# A nanobody against a DUF4258 domain: the helix and the strand

A histidine sits on an otherwise largely acidic helix of the DUF4258 domain-containing protein from *Methyloceanibacter stevinii*, offering a ring that can both pack and form hydrogen bonds. That helix and a neighboring strand made up the site for a designed nanobody (VHH). All structures and binding changes described here came from computational prediction, and none was observed in an experiment.

Target sequence: MARRTNRRLRKRPVEVTSEVRGHLLAIIEDEHDDRLSRGYVLRSIGLWMNPRGDYTVRYVYRGDGKALDSLTHVIRGRA

Starting nanobody: QVQLVESGGRLVQTGGSLRLSCAASGDLSNIVAMGWFRQAPGKEREFVAAISRSGRETYYADSVAGRFTISRDNAKNTVALQMNSLKPEDTAIYYCAAYLRIGSSLVDIYWGQGTQVTVSS

Predicted structure:
Amino acid sequence: MARRTNRRLRKRPVEVTSEVRGHLLAIIEDEHDDRLSRGYVLRSIGLWMNPRGDYTVRYVYRGDGKALDSLTHVIRGRA
Amino acid sequence: QVQLVESGGRLVQTGGSLRLSCAASGDLSNIVAMGWFRQAPGKEREFVAAISRSGRETYYADSVAGRFTISRDNAKNTVALQMNSLKPEDTAIYYCAAYLRIGSSLVDIYWGQGTQVTVSS
């Protein structure tokens, strides 16, 4: 019997293309505008598929000096 | 609960234009963005366009940029997709999507039933 891997037990990274990036930014317009107005800039967007099939997205912002701020959402489909 | 109803899909000739509409109803207070996706035969559903809550920010897939325009009418809770210079490659079922913020950490996506767009050569 072939051995199975348990890869679905942990989050799987998903590529954030330019199109996906735009999509993810539209979702957080208010939070994004607020951070920009306070002098933060967007440093990165991470996207992972969770074992249950929904997605975790994390936005990381950089402020003055070494200050970092982040925003994390779980995105799930509804009927 | 949010319900989305798309309309406007039909058969058009290459180079033609078509306007899709999506009406949202139900509990709309937490919608943070709306958009359009499409699914062509044998392909995965793909992003087409999105518009922010305020309507100030719009985003487009590279394949439709310059040809499609997303807009919204907040008074009527509708979102439209104006599609110009249509190509056979645009043939797909077009789905309206709404993103709802639930508390501080969750975003739900609601989907419409879809409307068929067919572009003949």

Residues are numbered sequentially along each chain, without an antibody numbering scheme. In the starting model, the nanobody's Phe37, Phe47 and Tyr99 gathered around the target's His23. CDR2 faced the acidic Glu29 and Asp33, while CDR3 paired backbone to backbone with the target strand from Val74 to Arg78.

Every replacement was made in the nanobody. Each mutant was built on, and compared with, the working design, meaning the best one found up to that point.

## CDR1 and CDR2 along the helix

Y59W was predicted to impair binding severely. The original CDR2 tyrosine lay against Gly22, Leu25 and Ala26 of the target helix, and with tryptophan the nanobody could not be placed reliably. Glycine and alanine let a partner come close to a helix, which may have left too little room for the larger indole ring.

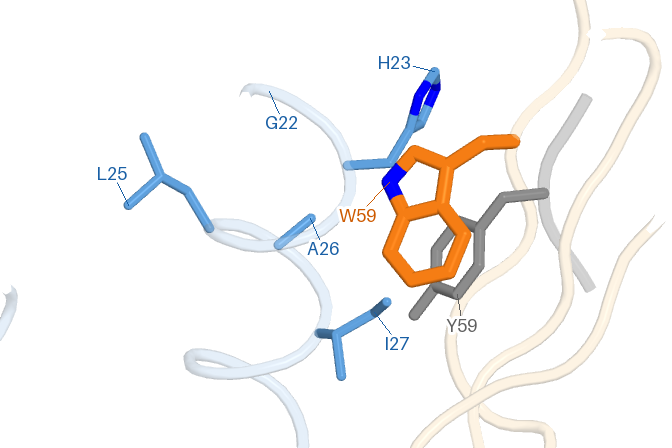
Y59W beside target Gly22, His23, Leu25, Ala26 and Ile27, with the old side chain gray, the new one orange and target residues blue. Throughout, dashed lines are the polar contacts of just the one model drawn; some don't hold up in repeat predictions, and the text doesn't count them.

The mutant combining S54P, R56S and D108P came out far behind in the prediction. Ser54 had hydrogen-bonded to the target's Glu29, Arg56 had formed salt bridges with Glu29 and Asp33, and Asp108 had paired with Arg76 on the strand. No dependable complex emerged. Proline lacks a backbone NH and restricts the chain, so either proline could have disturbed its loop, but the three effects could not be separated.

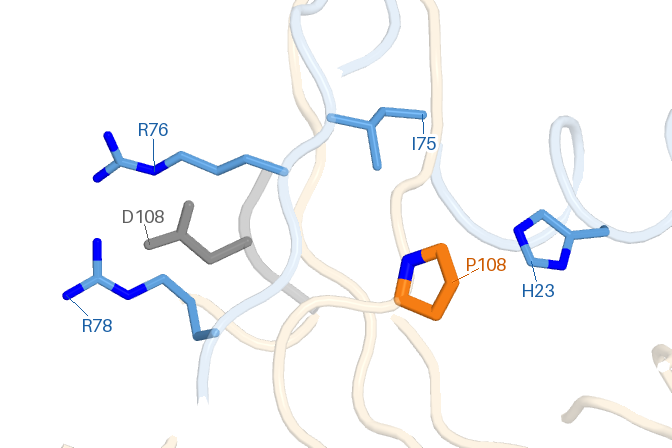
D108P laid onto the earlier design's pose, with target His23, Ile75, Arg76 and Arg78.

S52N alone was expected to hurt greatly. Ser52 in CDR2 had rested against the target's Glu29 and hydrogen-bonded to it, whereas the asparagine mutant had no clear binding position. An amide can also donate hydrogen bonds, so the likelier problem was its greater size and different reach.

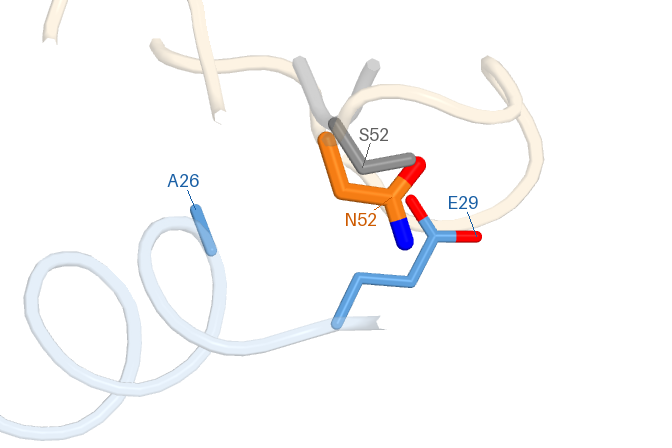
S52N with target Ala26 and Glu29.

With A33F, the nanobody was predicted to bind more weakly. Ala33 in CDR1 had touched the target's Ala26, and the phenylalanine left the docking uncertain. Where two alanines meet, the backbones are close together, and a phenyl ring probably did not fit between them.

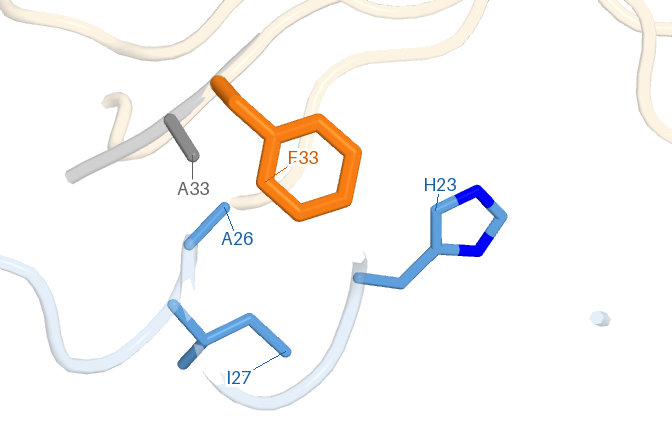
A33F with target His23, Ala26 and Ile27.

## CDR3 between His23 and the strand

Y99V was predicted to destabilize the complex strongly. Tyr99 in CDR3 had hydrogen-bonded to the target's His23 while packing against both His23 and Ile27. The valine mutant gave no trustworthy arrangement, plausibly because this short side chain had neither the tyrosine's reach nor its hydroxyl.

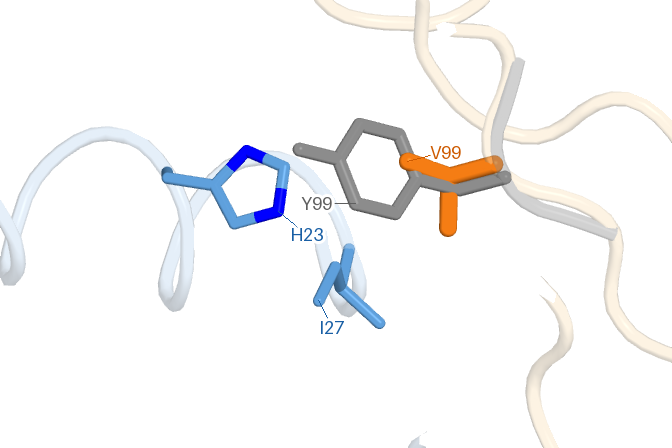
Y99V with target His23 and Ile27.

Y99E, at the same position, also fell far behind in the prediction and could not be docked with confidence. Glutamate could in principle accept a hydrogen bond from His23, but it offered no ring to cover Ile27 and brought negative charge toward an acidic helix. Together, the two mutants suggested that neither nonpolar character nor hydrogen bonding was enough without the aromatic ring.

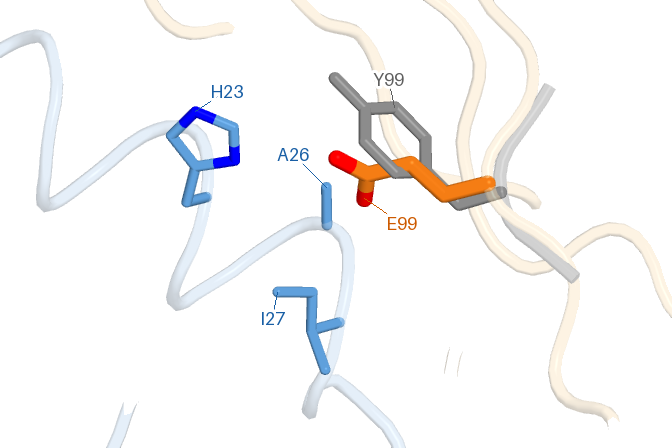
Y99E with target His23, Ala26 and Ile27.

V107I was predicted to improve binding. Like the valine, Ile107 packed against the target's Ile27, His73 and Ile75, where helix and strand meet, and its backbone paired with Val74 and Arg76. Elsewhere, the nanobody's Ala33 shifted its contact from Ala26 to Ile27, and its Asp62 lost a backbone hydrogen bond to Glu19. These contacts did not explain the gain, although the extra carbon may have filled the space better while keeping the β-branching that suits a strand. This mutant became the working design.

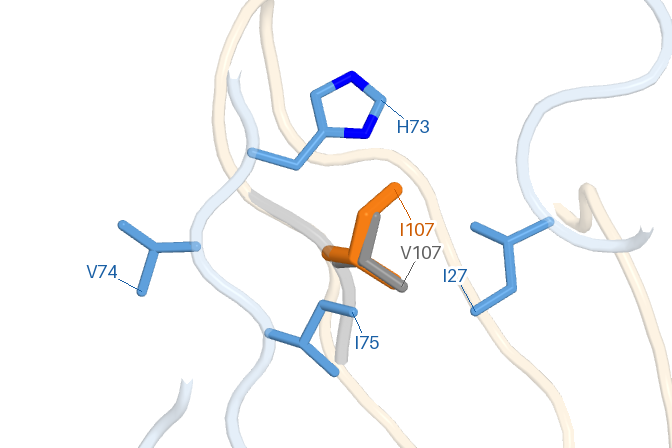
V107I with target Ile27, His73, Val74 and Ile75.

Together, S54D, Y99N and S105F were expected to hurt badly. The two serines had hydrogen-bonded to the target, Ser54 to Glu29 and Ser105 through its backbone to Val74, and the mutant had no credible binding geometry. Asp54 would have put like charge beside Glu29, and Asn99 removed the ring from His23. With both liabilities present, little could be learned about Phe105.

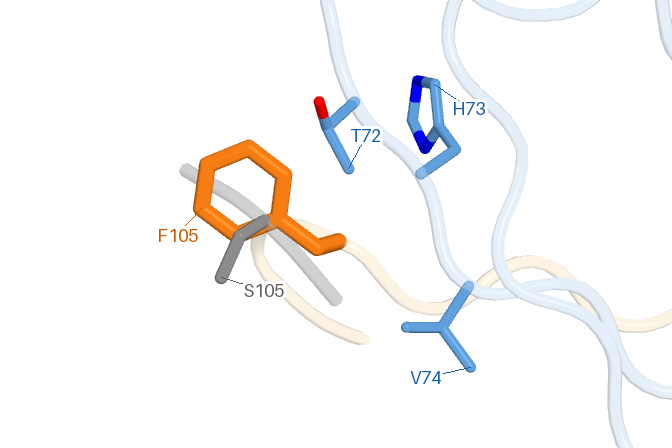
S105F with target Thr72, His73 and Val74.

The I109D mutant was predicted to bind far more weakly. Ile109 in CDR3 had packed on the target's Ile75 and paired through its backbone with Arg76 and Arg78. With aspartate, the model settled on no reliable complex. The nearby arginines might seem to invite an acid, but side chains alternate sides along a strand, and this one probably placed its charge against nonpolar Ile75.

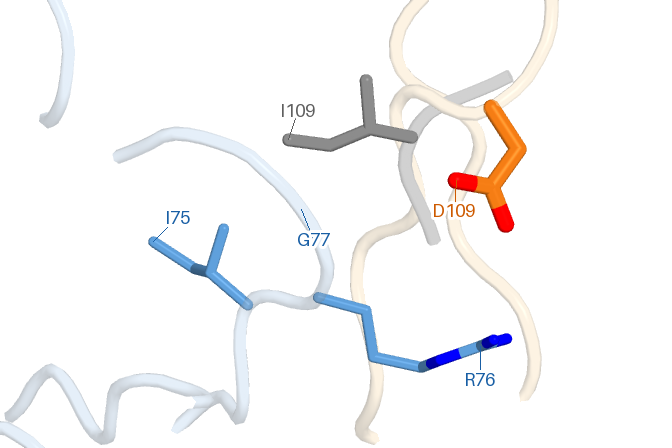
I109D with target Ile75, Arg76 and Gly77.

## Across the helix face and the strand edge

Y59Q, L106V and I109T together came out far ahead in the prediction. Where Tyr59 had touched the target's Gly22 and Ala26, Gln59 lay along Glu19, Gly22 and His23. The nanobody's Ala50 now reached His23, and its Glu57 packed on Ala26 and Glu29, suggesting that CDR2 sat closer to the helix.

On the strand, Val106 kept the leucine's contact with the target's Arg76 but lost the one with Val74. Thr109 gave up packing on Ile75, preserved the backbone pairing and added a hydrogen bond to the backbone of Arg76. Unlike aspartate, threonine is neutral and β-branched, which may be why it was accommodated. No single replacement could be credited, and all three entered the working design.

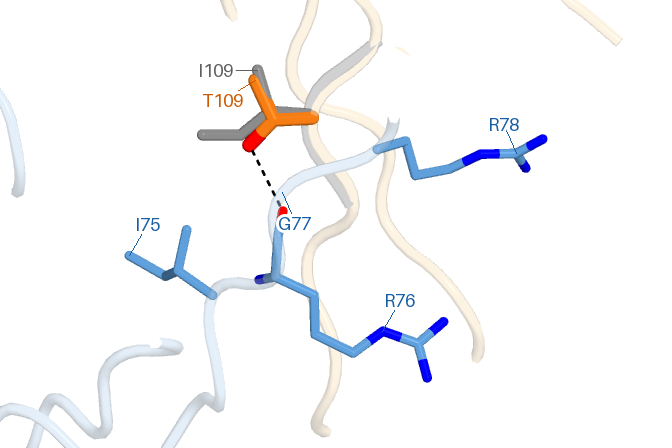
I109T with target Ile75, Arg76, Gly77 and Arg78.

The combination of S54N, S105V and I107L was predicted to impair binding greatly. The original residues had held the target's Glu29 (Ser54), paired with Val74 (Ser105) and packed between helix and strand (Ile107). The mutant's position on the target was unresolved. Leucine branches farther from the backbone than isoleucine and may have fitted poorly, though either serine replacement could equally have been responsible.

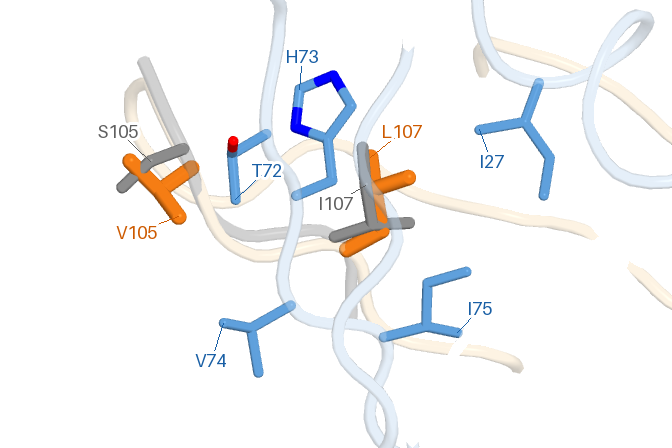
I107L and S105V with target Ile27, Thr72, His73, Val74 and Ile75.

V32L, R56G and D108E left predicted binding about the same. Leu32 in CDR1 only grazed the target's Ile27, on which the valine had packed, and Gly56 gave up the salt bridges to Glu29 and Asp33. Glu108 kept the aspartate's salt bridge to Arg76 and packed on both Arg76 and Arg78. Elsewhere in the nanobody, Arg53 gained a backbone hydrogen bond to Glu29, Ala33 regained Ala26, and Glu57 stopped packing on Glu29. Either the Arg56 salt bridges were worth little or their loss was offset. The working design was unchanged.

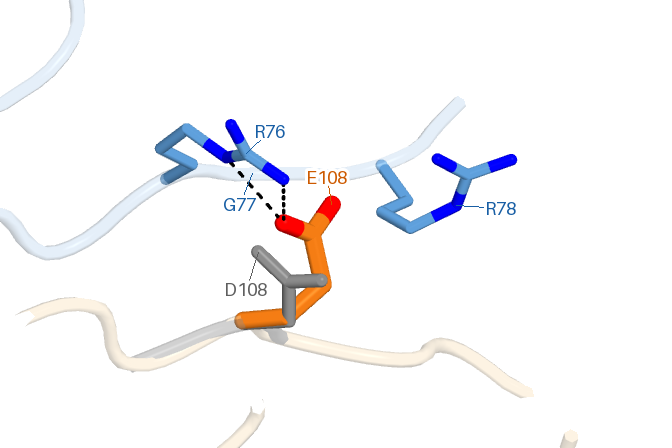
D108E with target Arg76, Gly77 and Arg78.

A mutant carrying V32T, S52I and I107Y was predicted to destabilize the complex severely. Val32 and Ile107 had both packed on the target's Ile27, and Ser52 had sat against Ala26 and Glu29. No convincing bound structure remained. Ile52 could not have supplied the serine's hydrogen bond to Glu29, and Tyr107 may have overfilled the junction of helix and strand, but neither explanation was tested alone.

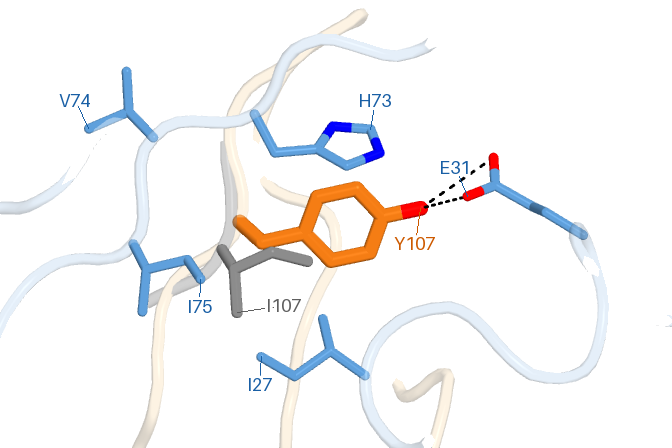
I107Y with target Ile27, Glu31, His73, Val74 and Ile75.

E57D, R101Y and V106R were jointly expected to hurt a great deal. Glu57 had packed on the target's Ala26 and Glu29, Arg101 in CDR3 had formed a salt bridge with Glu31, and Val106 had lain against Arg76. The model could not place this mutant securely. Unfavorable electrostatics was one plausible reason, since Tyr101 removed a charge pair, Arg106 stood beside another arginine, and Asp57 kept an acid near Glu29.

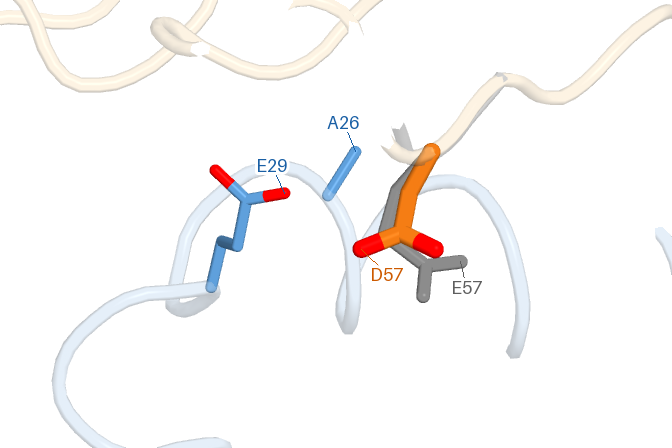
E57D laid onto the earlier design's pose, with target Ala26 and Glu29.

With R56S, S105H and D108W, the nanobody was predicted to bind much more weakly. Ser56 traded the arginine's salt bridges for a hydrogen bond to the target's Glu29. His105 kept the backbone pairing with Val74 and added a hydrogen bond to the backbone of Thr72. Trp108 packed on Arg76 but lost the salt bridge to it, along with the Arg78 contact. Because an earlier mutant had tolerated losing Arg56, the missing acid at 108 was a reasonable suspect, though an unproven one.

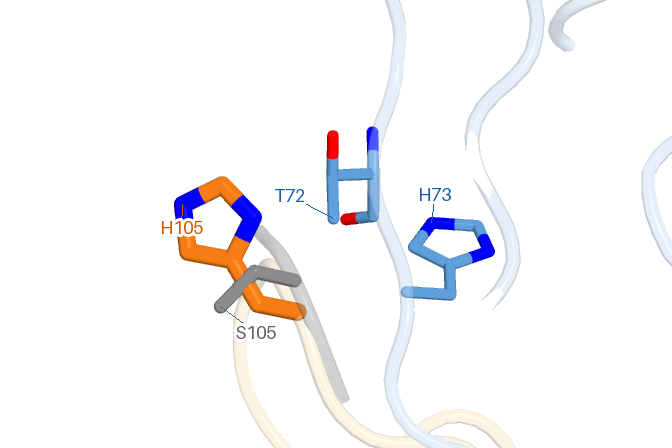
S105H with target Thr72 and His73.

The mutant with Y99A, S104N and S105G came out far behind in the prediction. In the working design, Ser104 only brushed the target's His73, Ser105 paired with Val74, and Tyr99 covered His23 and Ile27. No well-defined complex was found. Losing the ring fitted the earlier results at position 99, although a flexible glycine might also have loosened the strand pairing.

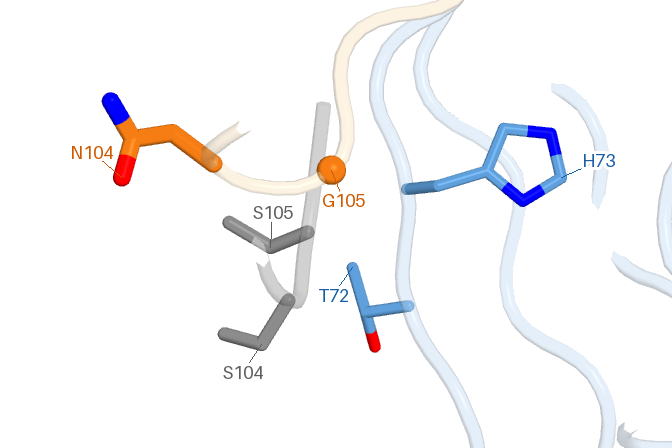
S105G and S104N with target Thr72 and His73.

R56G, Q59Y and D108E together were predicted to impair binding sharply. The nanobody shifted on the target, and the restored Tyr59 lay on Leu25 and Ile28, away from the glutamine's partners Glu19, Gly22 and His23. Its Ala50 lost His23, while Ser52 and Glu57 lost Ala26. Gly56 made no lasting contact, but Glu108 kept the salt bridge to Arg76. R56G and D108E had been tolerated alongside V32L, so the comparison pointed toward the tyrosine, whose ring may have held CDR2 off the helix.

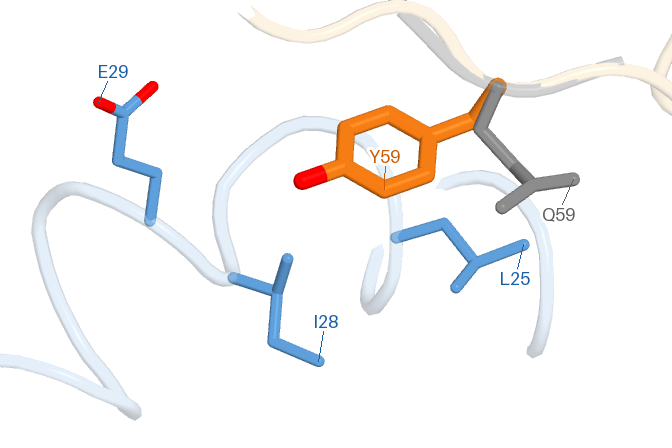
Q59Y with target Leu25, Ile28 and Glu29, the old binder laid onto the new pose.

V32L, E57I and D108E were predicted to stabilize the complex. Ile57 kept the glutamate's packing on the target's Ala26 and Glu29 and extended it to Leu25, while removing a negative charge from beside the acidic helix. Glu108 formed salt bridges with both Arg76 and Arg78, where the aspartate had bridged only to Arg76. Leu32 again made only a glancing contact with Ile27, and the nanobody's Arg53 gained a backbone hydrogen bond to Glu29. Ile57 was a plausible source of the gain, but this mutant also kept Arg56, unlike the earlier one with V32L and D108E. All three replacements were carried into the working design.

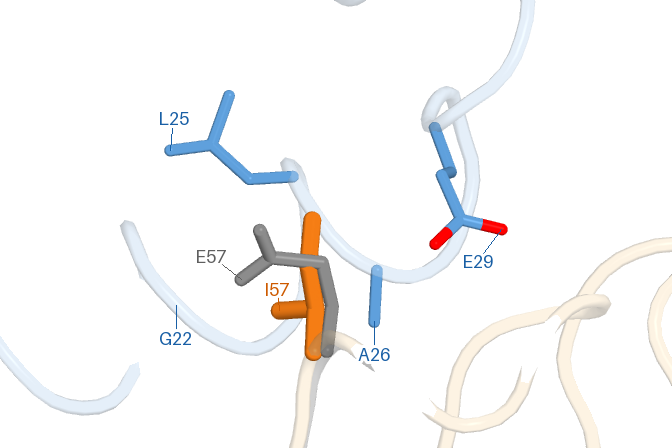
E57I with target Gly22, Leu25, Ala26 and Glu29.

## The whole interface

That last mutant was the best overall. It carried V32L, E57I, Y59Q, L106V, V107I, D108E and I109T, had a confidently modelled interface, and was predicted to bind far more tightly than the starting nanobody.

Final nanobody: QVQLVESGGRLVQTGGSLRLSCAASGDLSNILAMGWFRQAPGKEREFVAAISRSGRITQYADSVAGRFTISRDNAKNTVALQMNSLKPEDTAIYYCAAYLRIGSSVIETYWGQGTQVTVSS

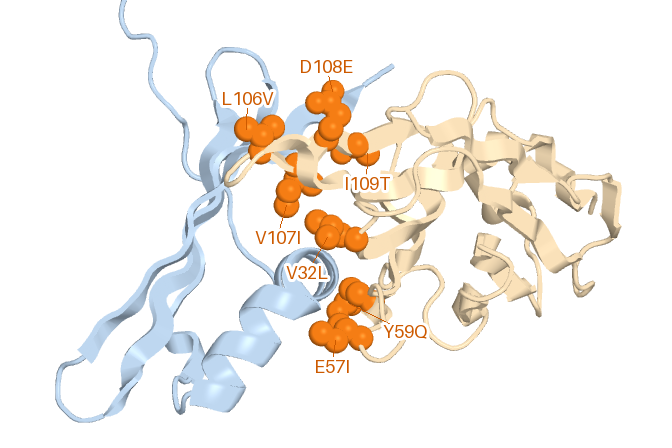
The final complex, with the target pale blue, the nanobody pale orange and side chains that differ from the start shown as orange spheres.

On the helix, the predictions favored tyrosine at nanobody position 99, covering the target's His23 and Ile27, and small residues at 33 and 52 near Ala26 and Glu29. The best design also kept Ser54 on Glu29 and Arg101 on Glu31, though these were changed only in combinations. It used a slender, neutral glutamine at 59 and a nonpolar isoleucine at 57. Arg56 appeared less essential than its salt bridges suggested.

On the strand, the predictions favored backbone pairing between CDR3 and the target's Val74, Arg76 and Arg78. The preferred side chains were isoleucine at nanobody position 107, packed among Ile27, His73 and Ile75, an acid at 108 facing the arginines, and a neutral, β-branched residue at 109.

The changes to avoid, according to the same predictions, were losing the ring at 99, adding bulk at 33, 52 or 59, and placing an aspartate at 109 beside the target's Ile75.